The binder covered a largely helical patch on an RNase III domain-containing protein from Emiliania huxleyi. Alanines, glycines and leucines made up much of this surface, alongside several charged side chains and a proline-containing loop.

Target sequence: MSLAPEQREWTPPDAGDRPEAAEMLSRLTPGTLAYLGDAVYEQSVRERLLWPPSRIDSLTSRVQRLVRAEGQEALLRATVAGFGLSEEEQEWVRRGRNSAGRGPRRLHPSVYRAATGFECLVGYLHITDRDRCAALLEFCHGLGEPPEEETLDEEGGP

Starting minibinder, 66 residues: MSRYKRLFKSLKEIAEEAKSKESYEMAEIIAKKLYADAKREGNGGLSEEDMEELKEVIELFEEKAQ

Co-folded model of the target and the binder:
């Protein structure tokens, strides 16, 4: 019990019964899922890097490196190679890639498409399988961390 | 094919295809993590030759990321 309950808490208005995930997916676009996945992934990165505490400019820089399109493209390749995506998950990656709009001019279009595919996968899993989404995010965070033990006292460069 | 071998193959593809310093920066991080994890797990199914090649790939990524 890490936080005391509030005397009054905000809850969103009840929007009525939500459809099952399959019905939701039939009415959502890959672009909408990528939009959600962008936020889900960035929140996860920020939470992962929050501890141990560091200066805000260092935190911001580290977060940006992981959440920018080039980082997401590399993570998507690693995910395809190492996480073991189902056929349906691979299809949502493909749909996300194909739905990508015009990207920033500094980015190669294939990088922007891959990043959108990664975000679409995250959004899809967030809606359909929260445990699977968490496993994917943990896999990604493990790749972005320094090695735990073997680099501790190798040879100190600066 | 082991998970480590598939990931190593993916990193080699990045080495051939990456289009920016930023892509190499992320690839370097992933490659160093792969090497450390594989070494901890008896190379993780990678051969000694694979491990040496991975070190060379890491050096390439370090160079390209500058």
């Amino acid at each position: 019990m890490s936080l005391a309950p509030e005397q009054r808490e905000w809850t969103p208005p009840d929007a009525g019964d939500r459809p099952e995930a399959a019905e939701m997916l039939s009415r959502l676009t890959p672009g909408t899922l990528a939009y959600l996945g962008d936020a889900v992934y960035e929140q996860s990165v920020r939470e992962r890097l929050l501890w141990p505490p560091s200066r805000i400019d260092s935190l911001t820089s580290r977060v940006q490196r992981l959440v920018r399109a080039e980082g997401q493209e590399a993570l998507l390749r690693a995910t395809v190679a190492g996480f073991g995506l189902s056929e349906e998950e691979q299809e949502w990656v493909r749909r996300g890639r194909n739905s990508a709009g015009r990207g920033p001019r500094r980015l190669h279009p294939s990088v922007y498409r891959a990043a959108t595919g990664f975000e679409c996968l995250v959004g899809y899993l967030h809606i359909t399988d929260r445990d699977r989404c968490a496993a994917l995010l943990e896999f990604c965070h493990g790749l972005g961390e320094p090695p735990e033990e073997e680099t501790l006292d190798e040879e100190g460069g600066p | 094919m082991s998970r480590y071998k598939r990931l190593f193959k993916s990193l080699k593809e990045i080495a051939e295809e990456a289009k920016s310093k930023e892509s190499y920066e992320m690839a370097e991080i992933i490659a160093k993590k792969l090497y450390a994890d594989a070494k901890r797990e008896g190379n993780g199914g990678l051969s000694e030759e694979d491990m040496e090649e991975l070190k060379e790939v890491i050096e390439l990524f370090e160079e390209k990321a500058q």

All structures and binding effects described here were computed, and none was measured.

The binder's first helix lay against target residues Arg77, Ala78, Ala81 and Gly82. Its second helix touched the target between Leu66 and Leu75 and again from Gly142 to Gly144. Each design was made from, and compared with, the parent sequence, meaning the best one found up to that point.

## Design 1: E22A

E22A was disfavored by the calculation. Glu22, in the binder's second helix, had touched target Arg68 and Glu70. Alanine removed the close approach of two negative charges at Glu70 but no longer reached Arg68. That loss may have outweighed both the relief from repulsion and a new contact between binder Ile29 and target Pro146.

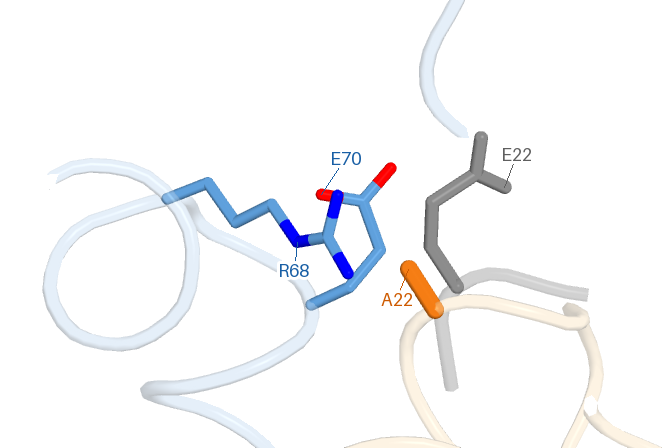
E22A beside target Arg68 and Glu70, with the old side chain in gray, the new one in orange and target residues in blue. The close-ups each come from a single predicted structure, whose polar contacts are dashed; some don't hold up in repeat predictions, and the text doesn't count them.

## Design 2: L7A

With L7A, the design was expected to be a much weaker binder. Leu7, in the first helix, had rested on target Ala78, and the variant could not be placed reliably on the target. A target alanine offers little reach, so the binder probably had to supply the length needed for nonpolar contact.

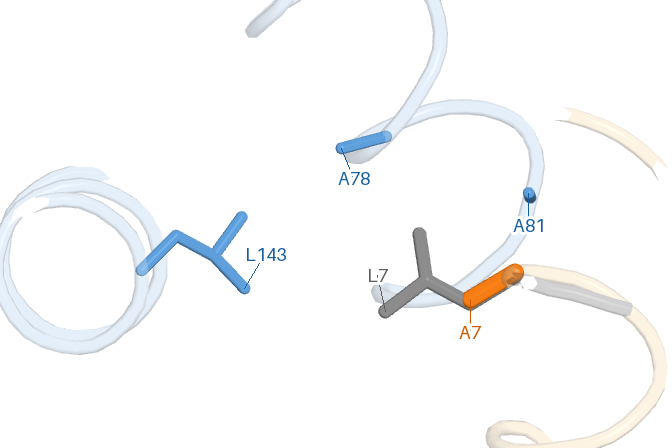
L7A overlaid on the parent's pose, near target Ala78, Ala81 and Leu143.

## Design 3: M26T

The calculation strongly disfavored M26T. From the second helix, Met26 had spread across target Leu66, Gly71, Ala74 and Leu75, whereas threonine gave no dependable binding geometry. A short, branched side chain with a hydroxyl presumably could not cover this nonpolar surface as flexible methionine did.

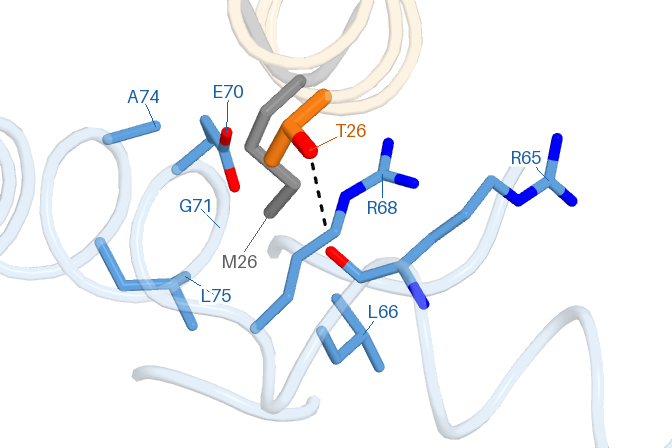
M26T among target residues including Leu66, Gly71, Ala74 and Leu75.

## Design 4: R6L

R6L was expected to make a weaker binder. Arg6, in the first helix, had both leaned on target Ala81 and hydrogen-bonded to its backbone. Leucine kept the packing, but its side chain cannot donate a hydrogen bond, which likely accounted for the setback.

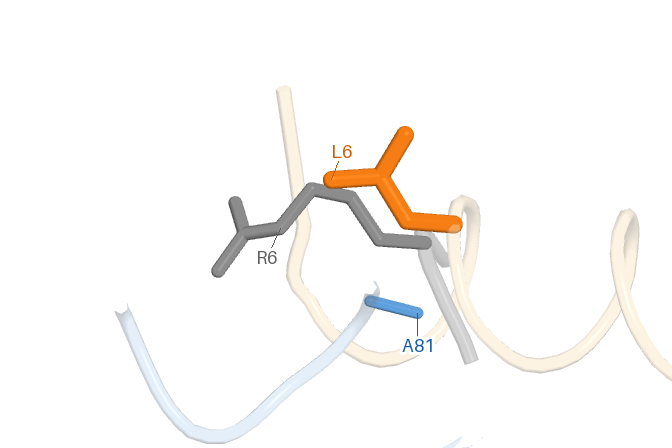
R6L next to target Ala81.

## Design 5: R6F and K33P

Together, R6F and K33P were heavily disfavored. Binder Arg6 had bonded to target Ala81 and binder Lys33 had touched target Gly142, but the variant's placement was uncertain. Phenylalanine cannot supply that bond, and proline may have distorted the second helix. Their effects could not be separated.

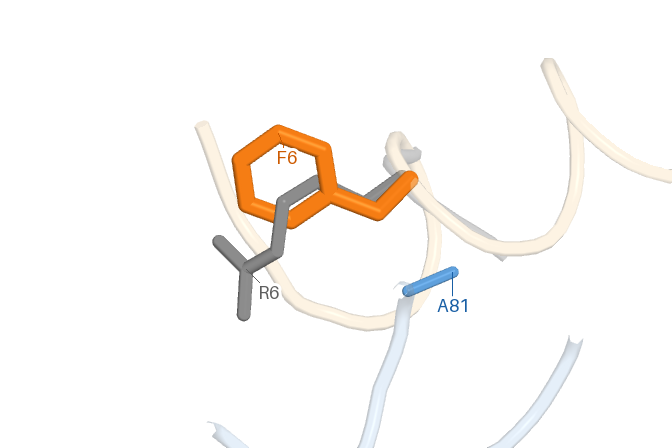
R6F superimposed on the parent's pose, beside target Ala81.

## Design 6: K33V

A much weaker binder was expected from K33V. Lys33 had lain against target Gly142, and no trustworthy complex emerged with valine. Short and branched near the backbone, valine may have lacked the reach, and it also suits helices less well than lysine.

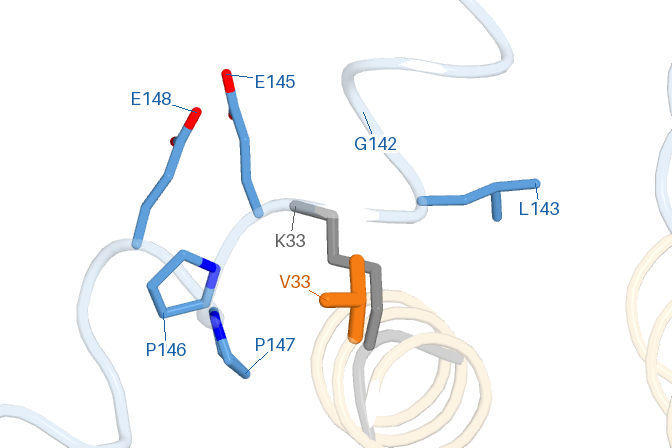
K33V overlaid on the parent's pose, with target residues including Gly142, Leu143 and Pro147.

## Design 7: M26S and A36E

The pair M26S and A36E was strongly disfavored. Binder Met26 had covered the target patch around Gly71 and Leu75, while binder Ala36 had only grazed target Pro147 and Glu150. The variant had no clear bound position. As with threonine, shortening Met26 was a plausible cause, though a new negative charge near Glu150 could have contributed.

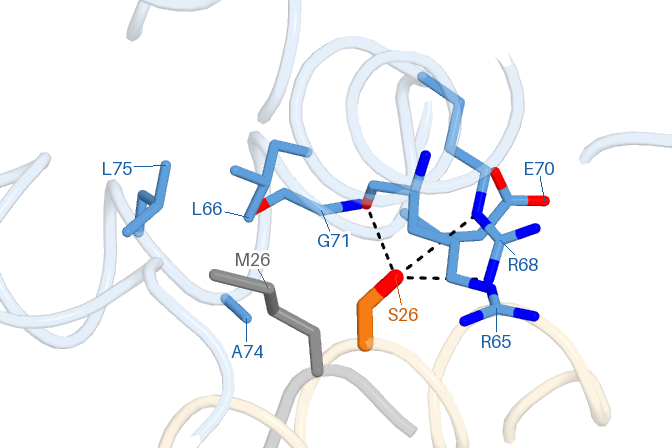
M26S with target residues including Leu66, Gly71, Ala74 and Leu75.

## Design 8: L7A and E17D

Combining L7A with E17D was expected to give a far weaker binder. Leu7 had contacted target Ala78, and Glu17, in a binder loop, had formed a salt bridge with target Arg77. The new contacts could not be assigned reliably. Because L7A had already been very costly alone, this said little about the shorter aspartate.

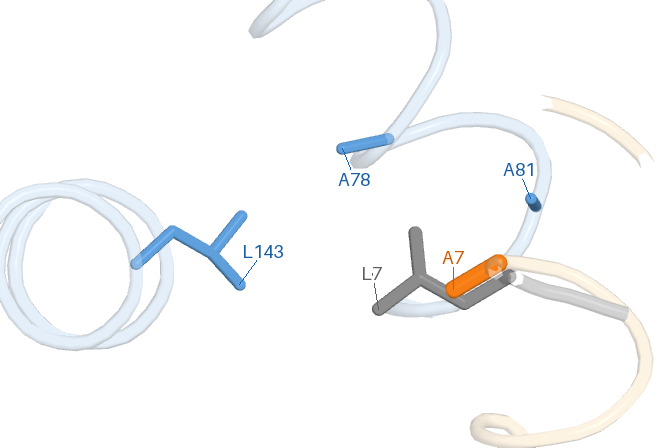
L7A laid onto the parent's pose, facing target Ala78, Ala81 and Leu143.

## Design 9: L7Y and K33E

The calculation disfavored L7Y with K33E by a wide margin. The original side chains had met target Ala78 and Gly142, respectively, and the variant found no convincing fit. Tyrosine may have been too bulky, or glutamate may have been repelled by target Glu145 and Glu148.

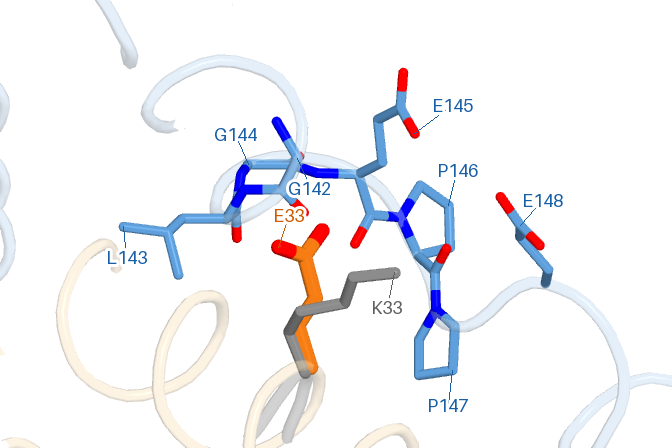
K33E superimposed on the parent's pose, along target Gly142 to Glu148.

## Design 10: L7F and E13N

The design carrying L7F and E13N was expected to be a much weaker binder. Leu7 had touched target Ala78 and binder Glu13 had paired with target Arg77, but the new complex was too uncertain to interpret. Neutral asparagine cannot form that salt bridge, and a rigid ring may have fitted poorly at position 7. Either could have been responsible.

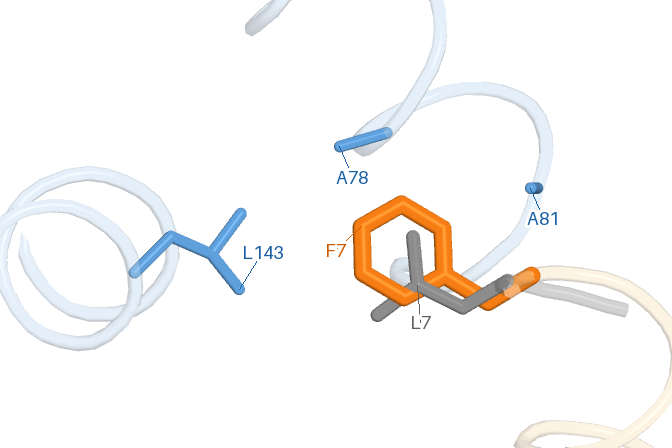
L7F overlaid on the parent's pose, near target Ala78, Ala81 and Leu143.

## Design 11: L7W and K19S

L7W with K19S was disfavored. Leu7 had sat against target Ala78, and binder loop residue Lys19 against target His108. With no reliable arrangement for the variant, the contacts did not explain why the penalty was smaller than in the other designs with a ring at position 7.

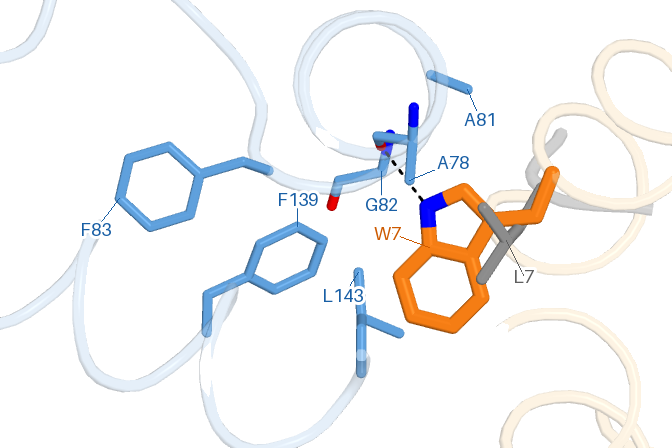
L7W amid target Ala78, Ala81, Gly82, Phe83, Phe139 and Leu143.

## Design 12: R3N

R3N left predicted binding about the same. Arg3, early in the first helix, had touched target Gly82. Asparagine kept that contact and added a hydrogen bond to the glycine's backbone, perhaps merely replacing one made with water. The starting design remained the parent sequence.

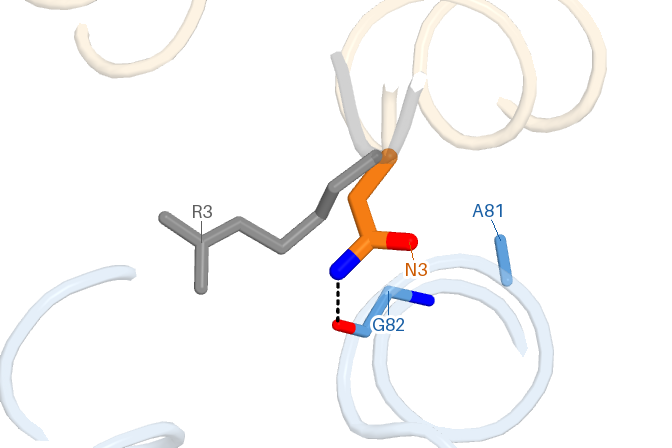
R3N beside target Ala81 and Gly82.

## Design 13: L7M

With L7M, the design was expected to be a much stronger binder. Where leucine had rested on target Ala78, methionine reached Ala81, Gly82 and Leu143, spanning two segments of the target. Its unbranched, flexible chain probably followed a surface that alanine could not reach and that rigid rings might fit poorly. This design became the parent sequence.

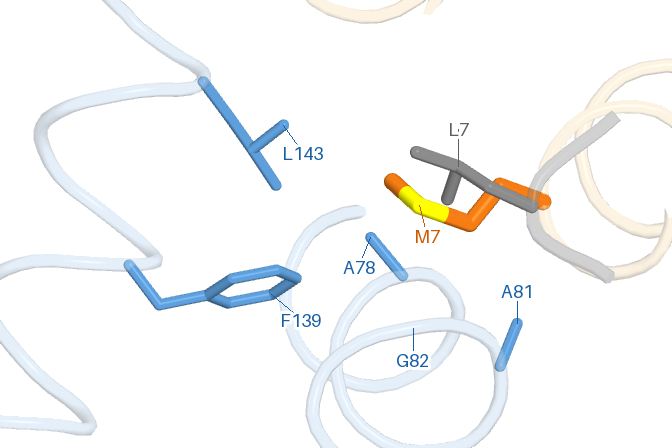
L7M among target Ala78, Ala81, Gly82, Phe139 and Leu143.

## Design 14: R6M

R6M was strongly disfavored by the calculation. Methionine stayed against target Ala81 but gave up arginine's hydrogen bond to its backbone, and a new contact from binder Met7 to target Phe139 did not compensate. Leucine had lost the same bond, suggesting that nonpolar packing alone was insufficient here. Arg6 was retained.

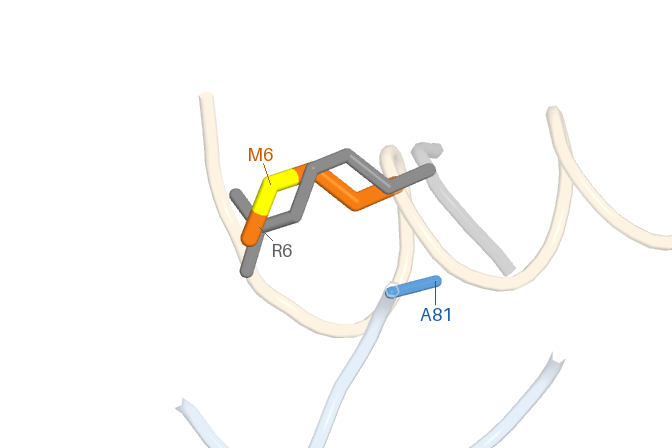
R6M next to target Ala81.

## Design 15: K32M and K33R

The calculation favored K32M with K33R. Met32 kept lysine's contact with target Pro147 and added Leu152. Lys33 had touched target Gly142 and Leu143 in this parent, while Arg33 hydrogen-bonded to the Gly142 backbone and lay against Leu143 and Pro147.

Elsewhere, binder Met7 gained target Phe139 and binder Ile29 gained target Arg65 and Glu145, although binder Glu13 lost its salt bridge to Arg77. Wider nonpolar coverage and the new hydrogen bond may both have helped, but neither substitution was tried alone. Both joined L7M in the parent sequence.

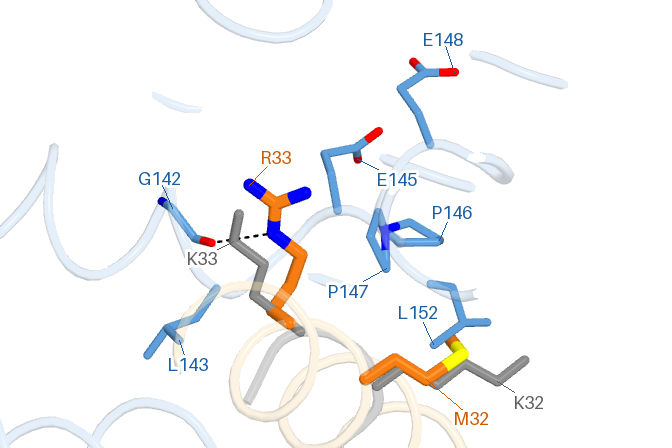
K33R and K32M with target residues including Gly142, Leu143, Pro147 and Leu152.

## Design 16: S10M

S10M was expected to make a stronger binder. Ser10, in the first helix, had scarcely reached target Arg77, Ala78 and Ala81. Methionine settled against them, plausibly filling a gap over the small alanines. Binder Glu13 regained its salt bridge with Arg77, and binder Lys19 left target His108 to pair with Glu73, which also brought it near the like-charged Arg77. S10M was carried into the parent sequence.

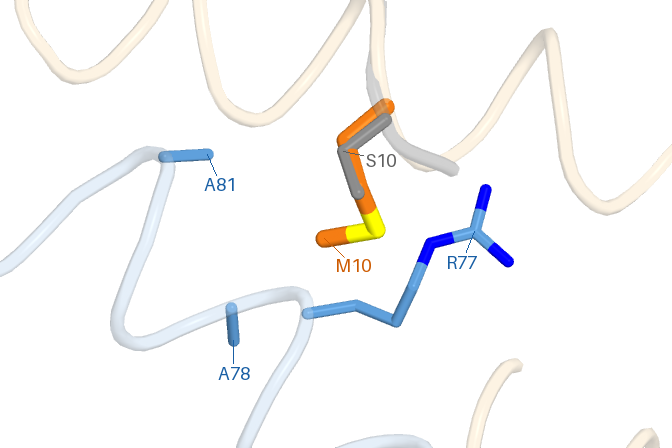
S10M facing target Arg77, Ala78 and Ala81.

## Design 17: S23A

S23A was neither favored nor disfavored to any clear degree. Ser23, in the second helix, had just brushed target Glu70 and Glu73. Alanine made fuller contact with Glu70, while binder Ile30 lost touch with target Ala78, so gain and loss may have offset each other. The substitution was not kept.

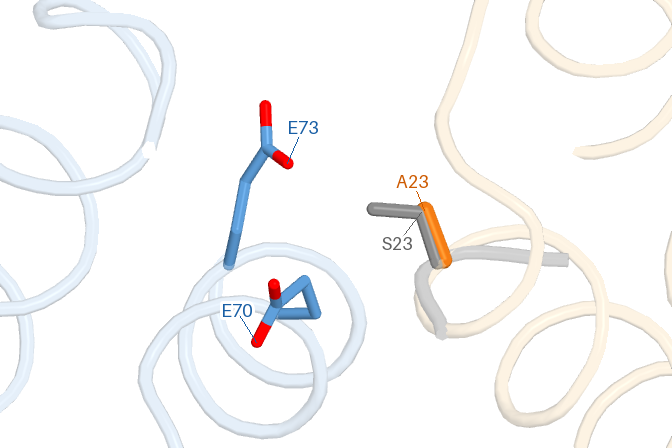
S23A beside target Glu70 and Glu73.

## The resulting design and the target's preferences

Design 16 was the best overall. It carried L7M, S10M, K32M and K33R, had a confidently modelled interface, and was expected to be a much stronger binder than the starting design.

Final sequence: MSRYKRMFKMLKEIAEEAKSKESYEMAEIIAMRLYADAKREGNGGLSEEDMEELKEVIELFEEKAQ

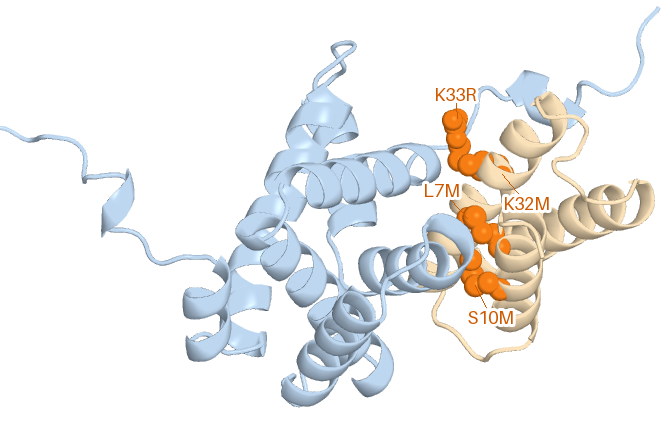
The final complex, with the target in pale blue, the binder in pale orange and side chains that differ from the start as orange spheres.

The predictions favored long, flexible, nonpolar side chains over the target's alanines, glycines and leucines. Binder Met7 reached from Ala81 and Gly82 to Phe139 and Leu143, Met10 covered Ala78 and its neighbours, and Met26 occupied the patch around Gly71 and Leu75, supported by binder Ile29 and Ile30. Met32, favored together with Arg33, extended the interface over target Pro146, Pro147 and Leu152.

The preferred design also had arginines at binder positions 6 and 33, donating hydrogen bonds to the target backbone at Ala81 and Gly142. Its glutamates faced the target's arginines, with Glu13 and Glu17 at Arg77, and Glu22 and Glu25 at Arg68. Positions 3 and 23 tolerated the substitutions tried there.

The calculations argued against shortening the side chains at positions 7, 22 and 26, making position 6 nonpolar, or placing valine at 33. Aromatic rings at 7 and proline or glutamate at 33 also looked unpromising, though these were seen only alongside other substitutions.